# Shaping a minibinder for a bacterial ferritin-like protein

How can a small protein grip a surface where acidic and basic side chains mingle with nonpolar patches and exposed backbone? Polar groups that give up water need new partners, and nonpolar ones need a matching shape. A 72-residue minibinder faces this problem on a bacterial DNA-binding ferritin-like protein.

Target sequence: MSKTKLTKAEAKEAEAALLRPLTTPTDLGEKASQDISGAMNAVLADIFAIYLKTKNFHWHMSGPHFRDYHLLLDEHADQLYAMTDPIAERIRKVGGITLRSIGQISKMQRIKDNDAEYVEPLDMLAELCEDNKQLAAEFRAAHQVCDKYGDISTASLIENWVDETERRVWFLFEACREAKTSGH

Starting binder: QTFDEALKELAEGGGEEITQDDNAILYSFSGQYKQQLERENPGASEEAISEEAEQFLESQREKLREYRRRQQ

In silico complex, binder last:
């Protein structure tokens, strides 16, 4: 029995036909749709990873500043989660498909998980500070992709999300340095 | 794990055509490479680093296609 192999053109057409029910029409073009979706799906994966880590550190927070840090991380987790739906929907609006599983998140995320059974509270804050800095950088990279294709709506939303992300960095930095300088 | 090792693992999961899922993973690799460039080149401009990351992304797309061609 001979093996039938699809040509490059036939394989591309088969995928397009499969995904046609999800292919939102757009004036940006197919290349723009794919590149913007790729960049934004990677960002979305990072957001889910930081969200889970922020909740993990919120659940496992301990020590003399417990209330302050516990509540701060809960607020940060809410902000991270709130971005997921608008991002996923922009991906659909530009004609792409988005993340469907934890497995896809784990393959696409740049943020590193932390499975340690115990993390010192100041180490939690420092790690999340670095994670949010990385997220801001990844948002800026995705913004450049949006600019390249004239996706002004996604770019505009990213600008607001960068500001929110940098506010999380700021609060984490100050919380961490204040604890160190208070002589404890 | 090197980018080449990760790319070979990705190649095992699909056919020659780059899917939307593949593209998201390749953007993830590009972000990791950009971080590496920033660490190794602290004086480099953001523009230069971004240009290198974009070139890396395109090279990874072509390598992925090549690996999948060899598997078929």
């Amino acid at each position: 029995m001979s093996k039938t192999k699809l040509t490059k053109a036939e394989a591309k057409e088969a995928e397009a036909a499969l995904l046609r029910p999800l292919t939102t029409p757009t004036d940006l073009g197919e290349k723009a749709s794919q590149d913007i979706s790729g960049a934004m799906n990677a960002v979305l994966a990072d957001i889910f990873a930081i969200y889970l880590k922020t909740k993990n550190f919120h659940w496992h927070m301990s020590g003399p500043h417990f209330r302050d840090y516990h509540l701060l991380l809960d607020e940060h987790a809410d902000q991270l989660y709130a971005m997921t739906d608008p991002i996923a929907e922009r991906i659909r609006k530009v004609g792409g498909i988005t993340l469907r599983s934890i497995g896809q998140i784990s393959k696409m995320q740049r943020i590193k998980d932390n499975d340690a059974e115990y993390v010192e509270p100041l180490d939690m804050l420092a790690e999340l500070c670095e994670d949010n800095k990385q997220l801001a950088a990844e948002f800026r990279a995705a913004h450049q992709v949006c600019d390249k294709y004239g996706d002004i709506s996604t770019a505009s939303l990213i600008e607001n999300w960068v500001d929110e992300t940098e506010r999380r960095v700021w609060f984490l930095f100050e919380a961490c340095r204040e604890a160190k300088t208070s002589g404890h | 794990q090197t980018f080449d090792e990760a790319l070979k693992e990705l190649a095992e999961g699909g056919g020659e055509e780059i899917t939307q899922d593949d593209n998201a993973i390749l953007y993830s690799f590009s972000g990791q490479y950009k971080q590496q460039l920033e660490r190794e080149n602290p004086g480099a401009s953001e523009e230069a680093i971004s240009e290198e990351a974009e070139q890396f992304l395109e090279s990874q797309r072509e390598k992925l296609r090549e690996y999948r061609r060899r598997q078929q």

All structures and binding effects here come from computation, not experiment. Each design is compared with the baseline, the best binder so far. Residues belong to the binder unless marked as the target's.

## 1. A24L+K34Q+E46K

Q: What does A24L+K34Q+E46K do to the starting binder?

A: It ranks far worse and is dropped. In helix 2, A24 rests against target M108 and K34 grazes target A141, while E46 in helix 3 has no lasting partner. The variant cannot be placed reliably. Crowding by leucine is plausible, but no substitution is isolated.

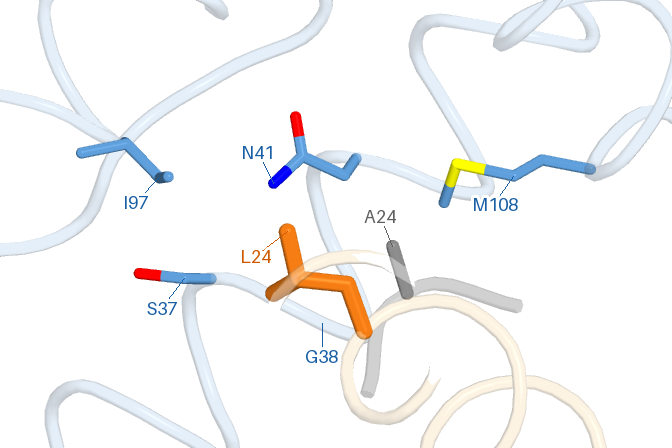
A24L near target G38, N41, I97 and M108, with the old side chain gray, the new one orange and target residues blue. The close-ups each come from a single predicted structure, whose polar contacts are dashed; the text counts only contacts that most of the models share.

## 2. S30K

Q: How does S30K, in helix 2, fare?

A: It gives a better predicted binder and becomes the baseline. Neither serine nor lysine touches the target consistently, so the contacts leave this gain unexplained.

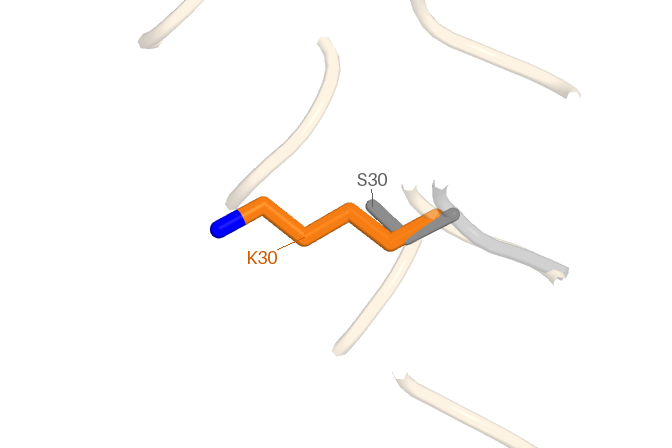
S30K, with no target residue near enough to draw.

## 3. D21E+Y27R+E58G

Q: What follows from D21E+Y27R+E58G?

A: It is expected to reduce affinity sharply, so the baseline stays. D21 forms a salt bridge with target R100 and a hydrogen bond with target Q104. Y27 lies across target D35, G38 and A39, while E58 only brushes target K31. No dependable bound arrangement emerges, perhaps because arginine cannot replace a flat ring or the longer glutamate overshoots its partners.

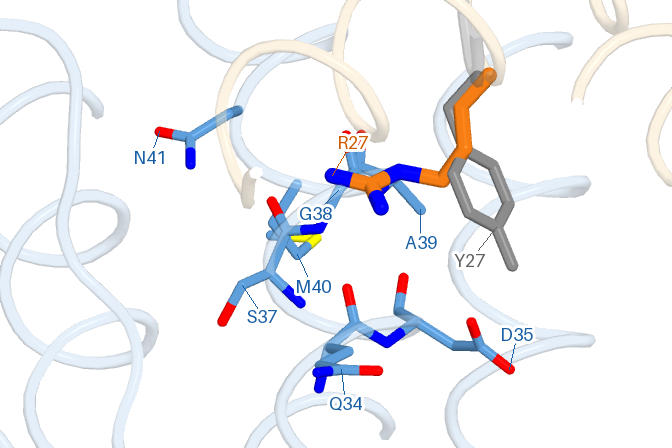
Y27R overlaid on the baseline pose, beside target D35, G38 and A39.

## 4. G31D

Q: How does G31D, adding an acid to helix 2, compare?

A: It ranks far worse and is set aside. G31 just reaches target R110 and E138, and with aspartate the binder's placement becomes uncertain. The side chain may lack room, or be repelled by target E138.

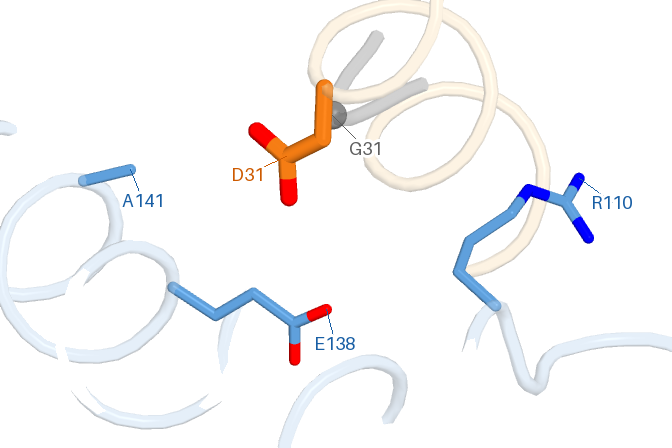
G31D with target R110, E138 and A141.

## 5. S28Y+G31R

Q: What is the effect of S28Y+G31R?

A: The design is a much poorer predicted binder and is not kept. S28 nestles against target M108 and hydrogen-bonds to its backbone, while G31 skims target R110 and E138. The variant yields no trustworthy complex. Both charges have now fared badly at position 31, suggesting a size limit, although Y28 could be responsible here.

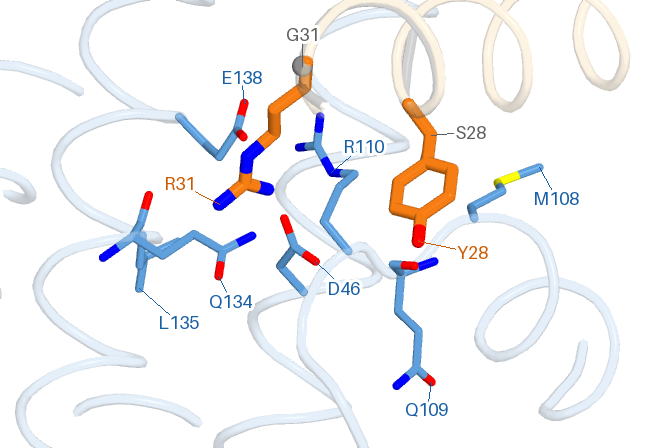
S28Y+G31R overlaid on the baseline pose, near target M108, R110, Q134 and E138.

## 6. Q20I+Y27S

Q: Where does Q20I+Y27S rank?

A: It ranks far worse, leaving the baseline unchanged. Q20 hydrogen-bonds to the backbone of target I97, which an isoleucine side chain cannot do. Serine lacks the ring that covers target G38 and A39. Either loss could explain why no reliable binding mode appears.

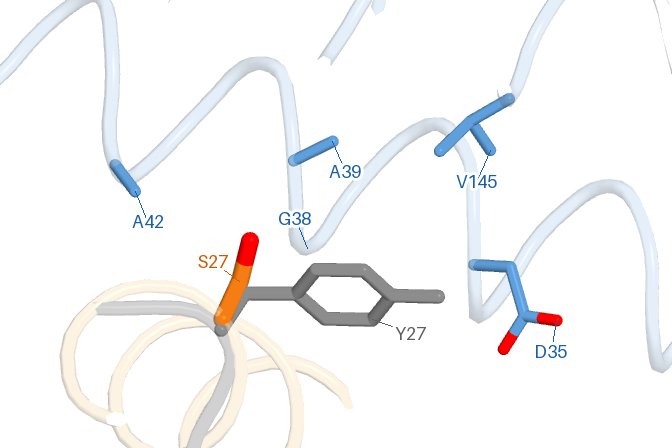
Y27S beside target D35, G38, A39 and V145.

## 7. Q32D+Q35R

Q: What happens with Q32D+Q35R, both in helix 2?

A: The pair is expected to enhance affinity and is carried forward. D32 leans on target R110, as Q32 does. R35 retains contact with target Q134 and adds a salt bridge to target E138, though it also meets the like-charged target R110. The bridge may help, and D32 may offset the repulsion, but their contributions are not separated.

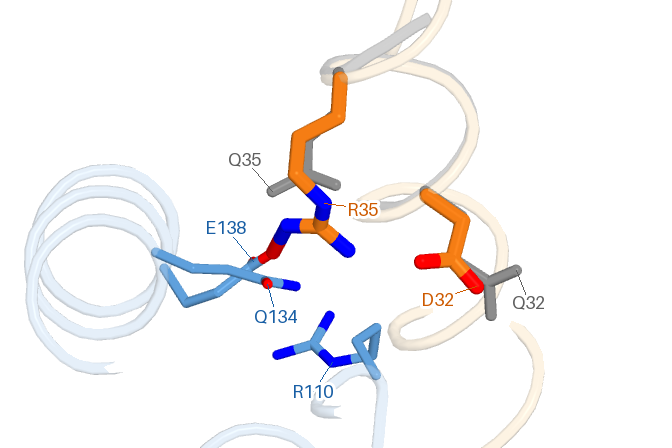
Q32D+Q35R with target R110, Q134 and E138.

## 8. S28T+R35Q

Q: How does the baseline respond to S28T+R35Q?

A: The result is a far poorer predicted binder, so S28 and R35 stay. Its position on the target is unresolved. Glutamine cannot form the salt bridge to target E138, yet earlier baselines manage with Q35. Suspicion therefore falls partly on threonine, whose extra methyl may disturb the hydrogen bond to the backbone of target M108.

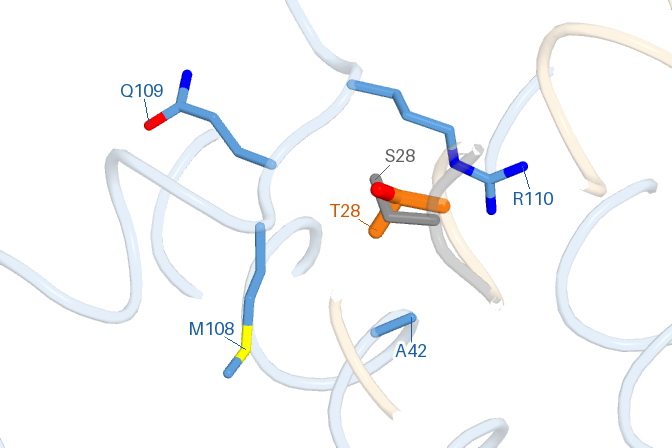
S28T near target A42, M108, Q109 and R110.

## 9. E17Y+G31K

Q: What comes of E17Y+G31K?

A: It ranks much worse and is discarded. Loop residue E17 lies against target K12, and G31 sits close to target R110 and E138. No convincing complex remains. This again fits limited room at position 31, though the tyrosine may also contribute.

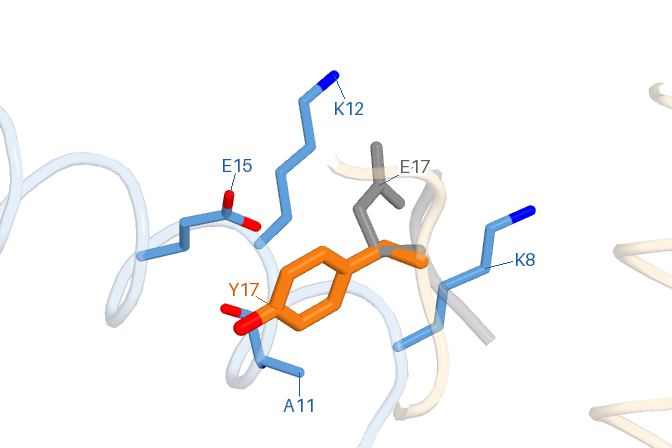
E17Y overlaid on the baseline pose, with target K8, A11, K12 and E15.

## 10. R61I

Q: What does R61I do in helix 3?

A: It is expected to reduce affinity, so R61 stays. Arginine forms a salt bridge with target D35, whereas isoleucine finds no steady partner. The bridge apparently outweighs any repulsion from nearby target K31.

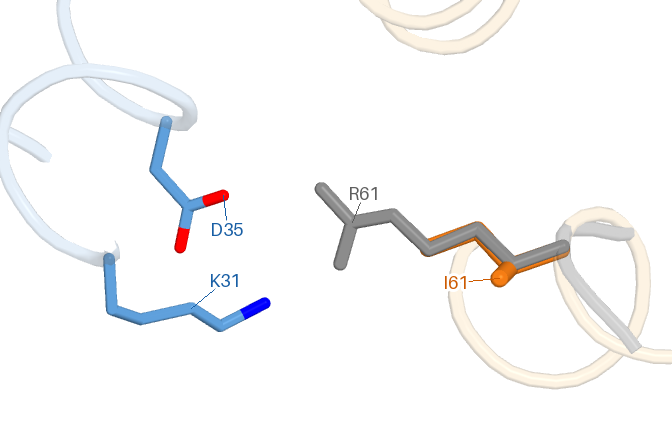
R61I beside target K31 and D35.

## 11. N23T+K34R+E54D

Q: How does N23T+K34R+E54D compare?

A: It ranks better and becomes the baseline. N23 hydrogen-bonds to the backbone of target Q34; T23 both hydrogen-bonds to that residue and fits against it. R34 gains a glancing contact with target Q144, while D54 loses one with target K148. Elsewhere, S50 gains a hydrogen bond to target Q144. The added contacts may explain the gain, but no single substitution can claim it.

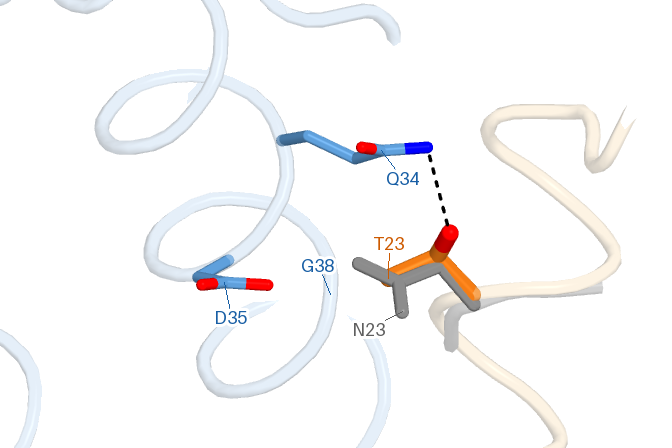
N23T with target Q34, D35 and G38.

## 12. G15P

Q: What is the effect of G15P, in a loop?

A: It ranks about the same and is not adopted. Neither residue engages the target steadily. I18 gains a backbone hydrogen bond to target Q34, with no evident benefit.

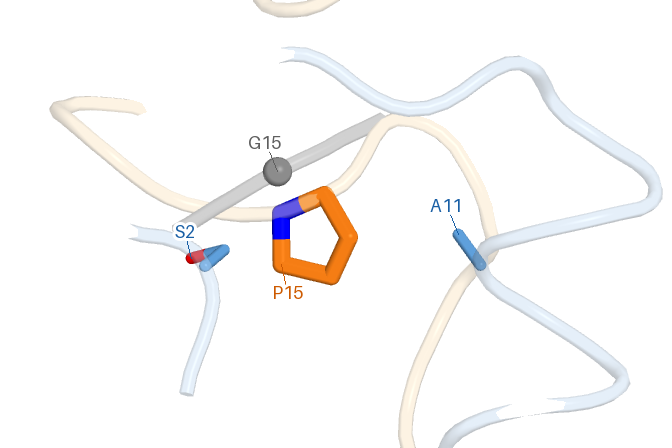
G15P near target S2 and A11.

## 13. A24W

Q: How does A24W fare in helix 2?

A: It makes a much poorer predicted binder, so alanine stays. Tryptophan still touches target M108 and also reaches target G38, N41, I97, T98 and L99, but I25 loses its contact with target M108. The bulky ring may prop the helix away, consistent with the earlier design containing A24L. More contact need not mean better fit.

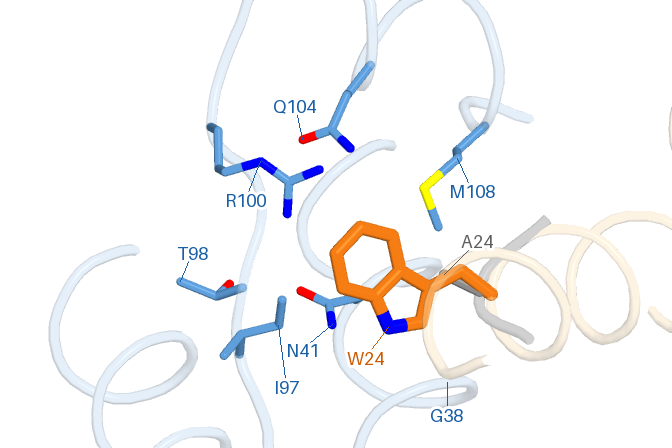
A24W among target G38, N41, I97, T98 and M108.

## 14. E17Y+D21Q+T23Y

Q: What results from E17Y+D21Q+T23Y?

A: It is expected to reduce affinity greatly and is dropped. Y17 and Y23 gain hydrogen bonds to target E15 and D35, respectively. However, neutral Q21 loses the salt bridge to target R100 and scarcely reaches target Q104. Also gone are the R61 bridge to target D35 and the Y27 backbone hydrogen bond to target R110. These losses probably outweigh the gains.

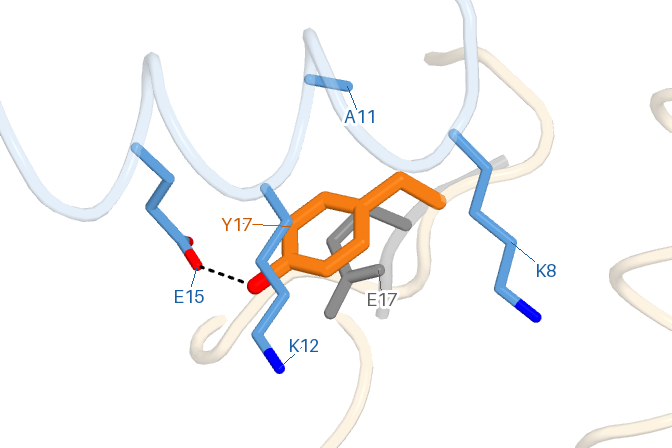
E17Y beside target K8, A11, K12 and E15.

## 15. E17A+G31A+R35K

Q: Where does E17A+G31A+R35K land?

A: It ranks far worse, and the baseline holds. A17 gives up contact with target A11 and K12, A31 presses on target E138, and K35 hydrogen-bonds to target Q134. Other gains include a D32 salt bridge to target R110, but Y27 loses its backbone hydrogen bond to that arginine. Even a methyl at position 31 may shift the helix, though the other substitutions could also matter.

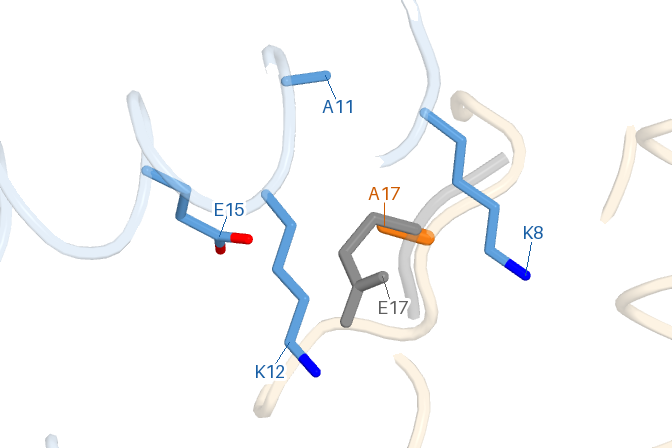
E17A beside target K8, A11, K12 and E15.

## The overall result

Design 11 is the best, carrying N23T+S30K+Q32D+K34R+Q35R+E54D. It ranks far better than the start, and its interface is predicted with confidence.

Final binder: QTFDEALKELAEGGGEEITQDDTAILYSFKGDYRRQLERENPGASEEAISEEADQFLESQREKLREYRRRQQ

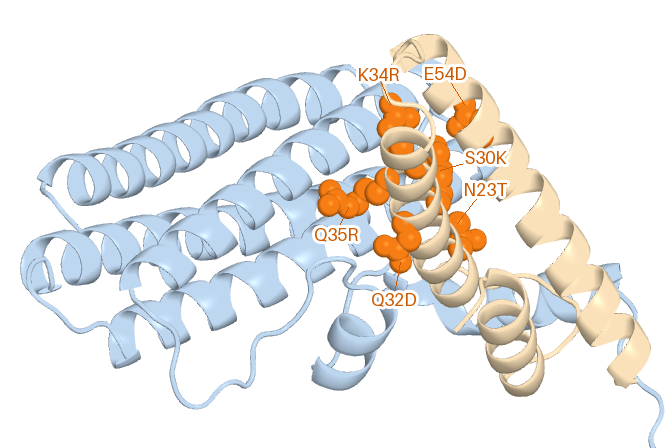
The whole final complex, with the target pale blue, the binder pale orange and side chains that differ from the start as orange spheres.

## What this target wants

The predictions favor an interface carried by helix 2, with small A24 and S28, alongside nonpolar I25, against target M108. They favor aromatic Y27 over target G38 and A39, with its hydrogen bonds to target D35 and R110 intact, and glycine at position 31.

Around this core, they favor matched polar partners: Q20 for the backbone of target I97, acidic D21 for target R100, T23 for target Q34, and basic R61 in helix 3 for target D35. K30 helps for unclear reasons, and D32 and R35 help as a pair. Among these preferences, only those at 24, 30, 31 and 61 rest on single substitutions.

The predictions argue against bulk at 24, and probably at 28 and 31, and against trading established salt bridges or backbone hydrogen bonds for extra contact elsewhere.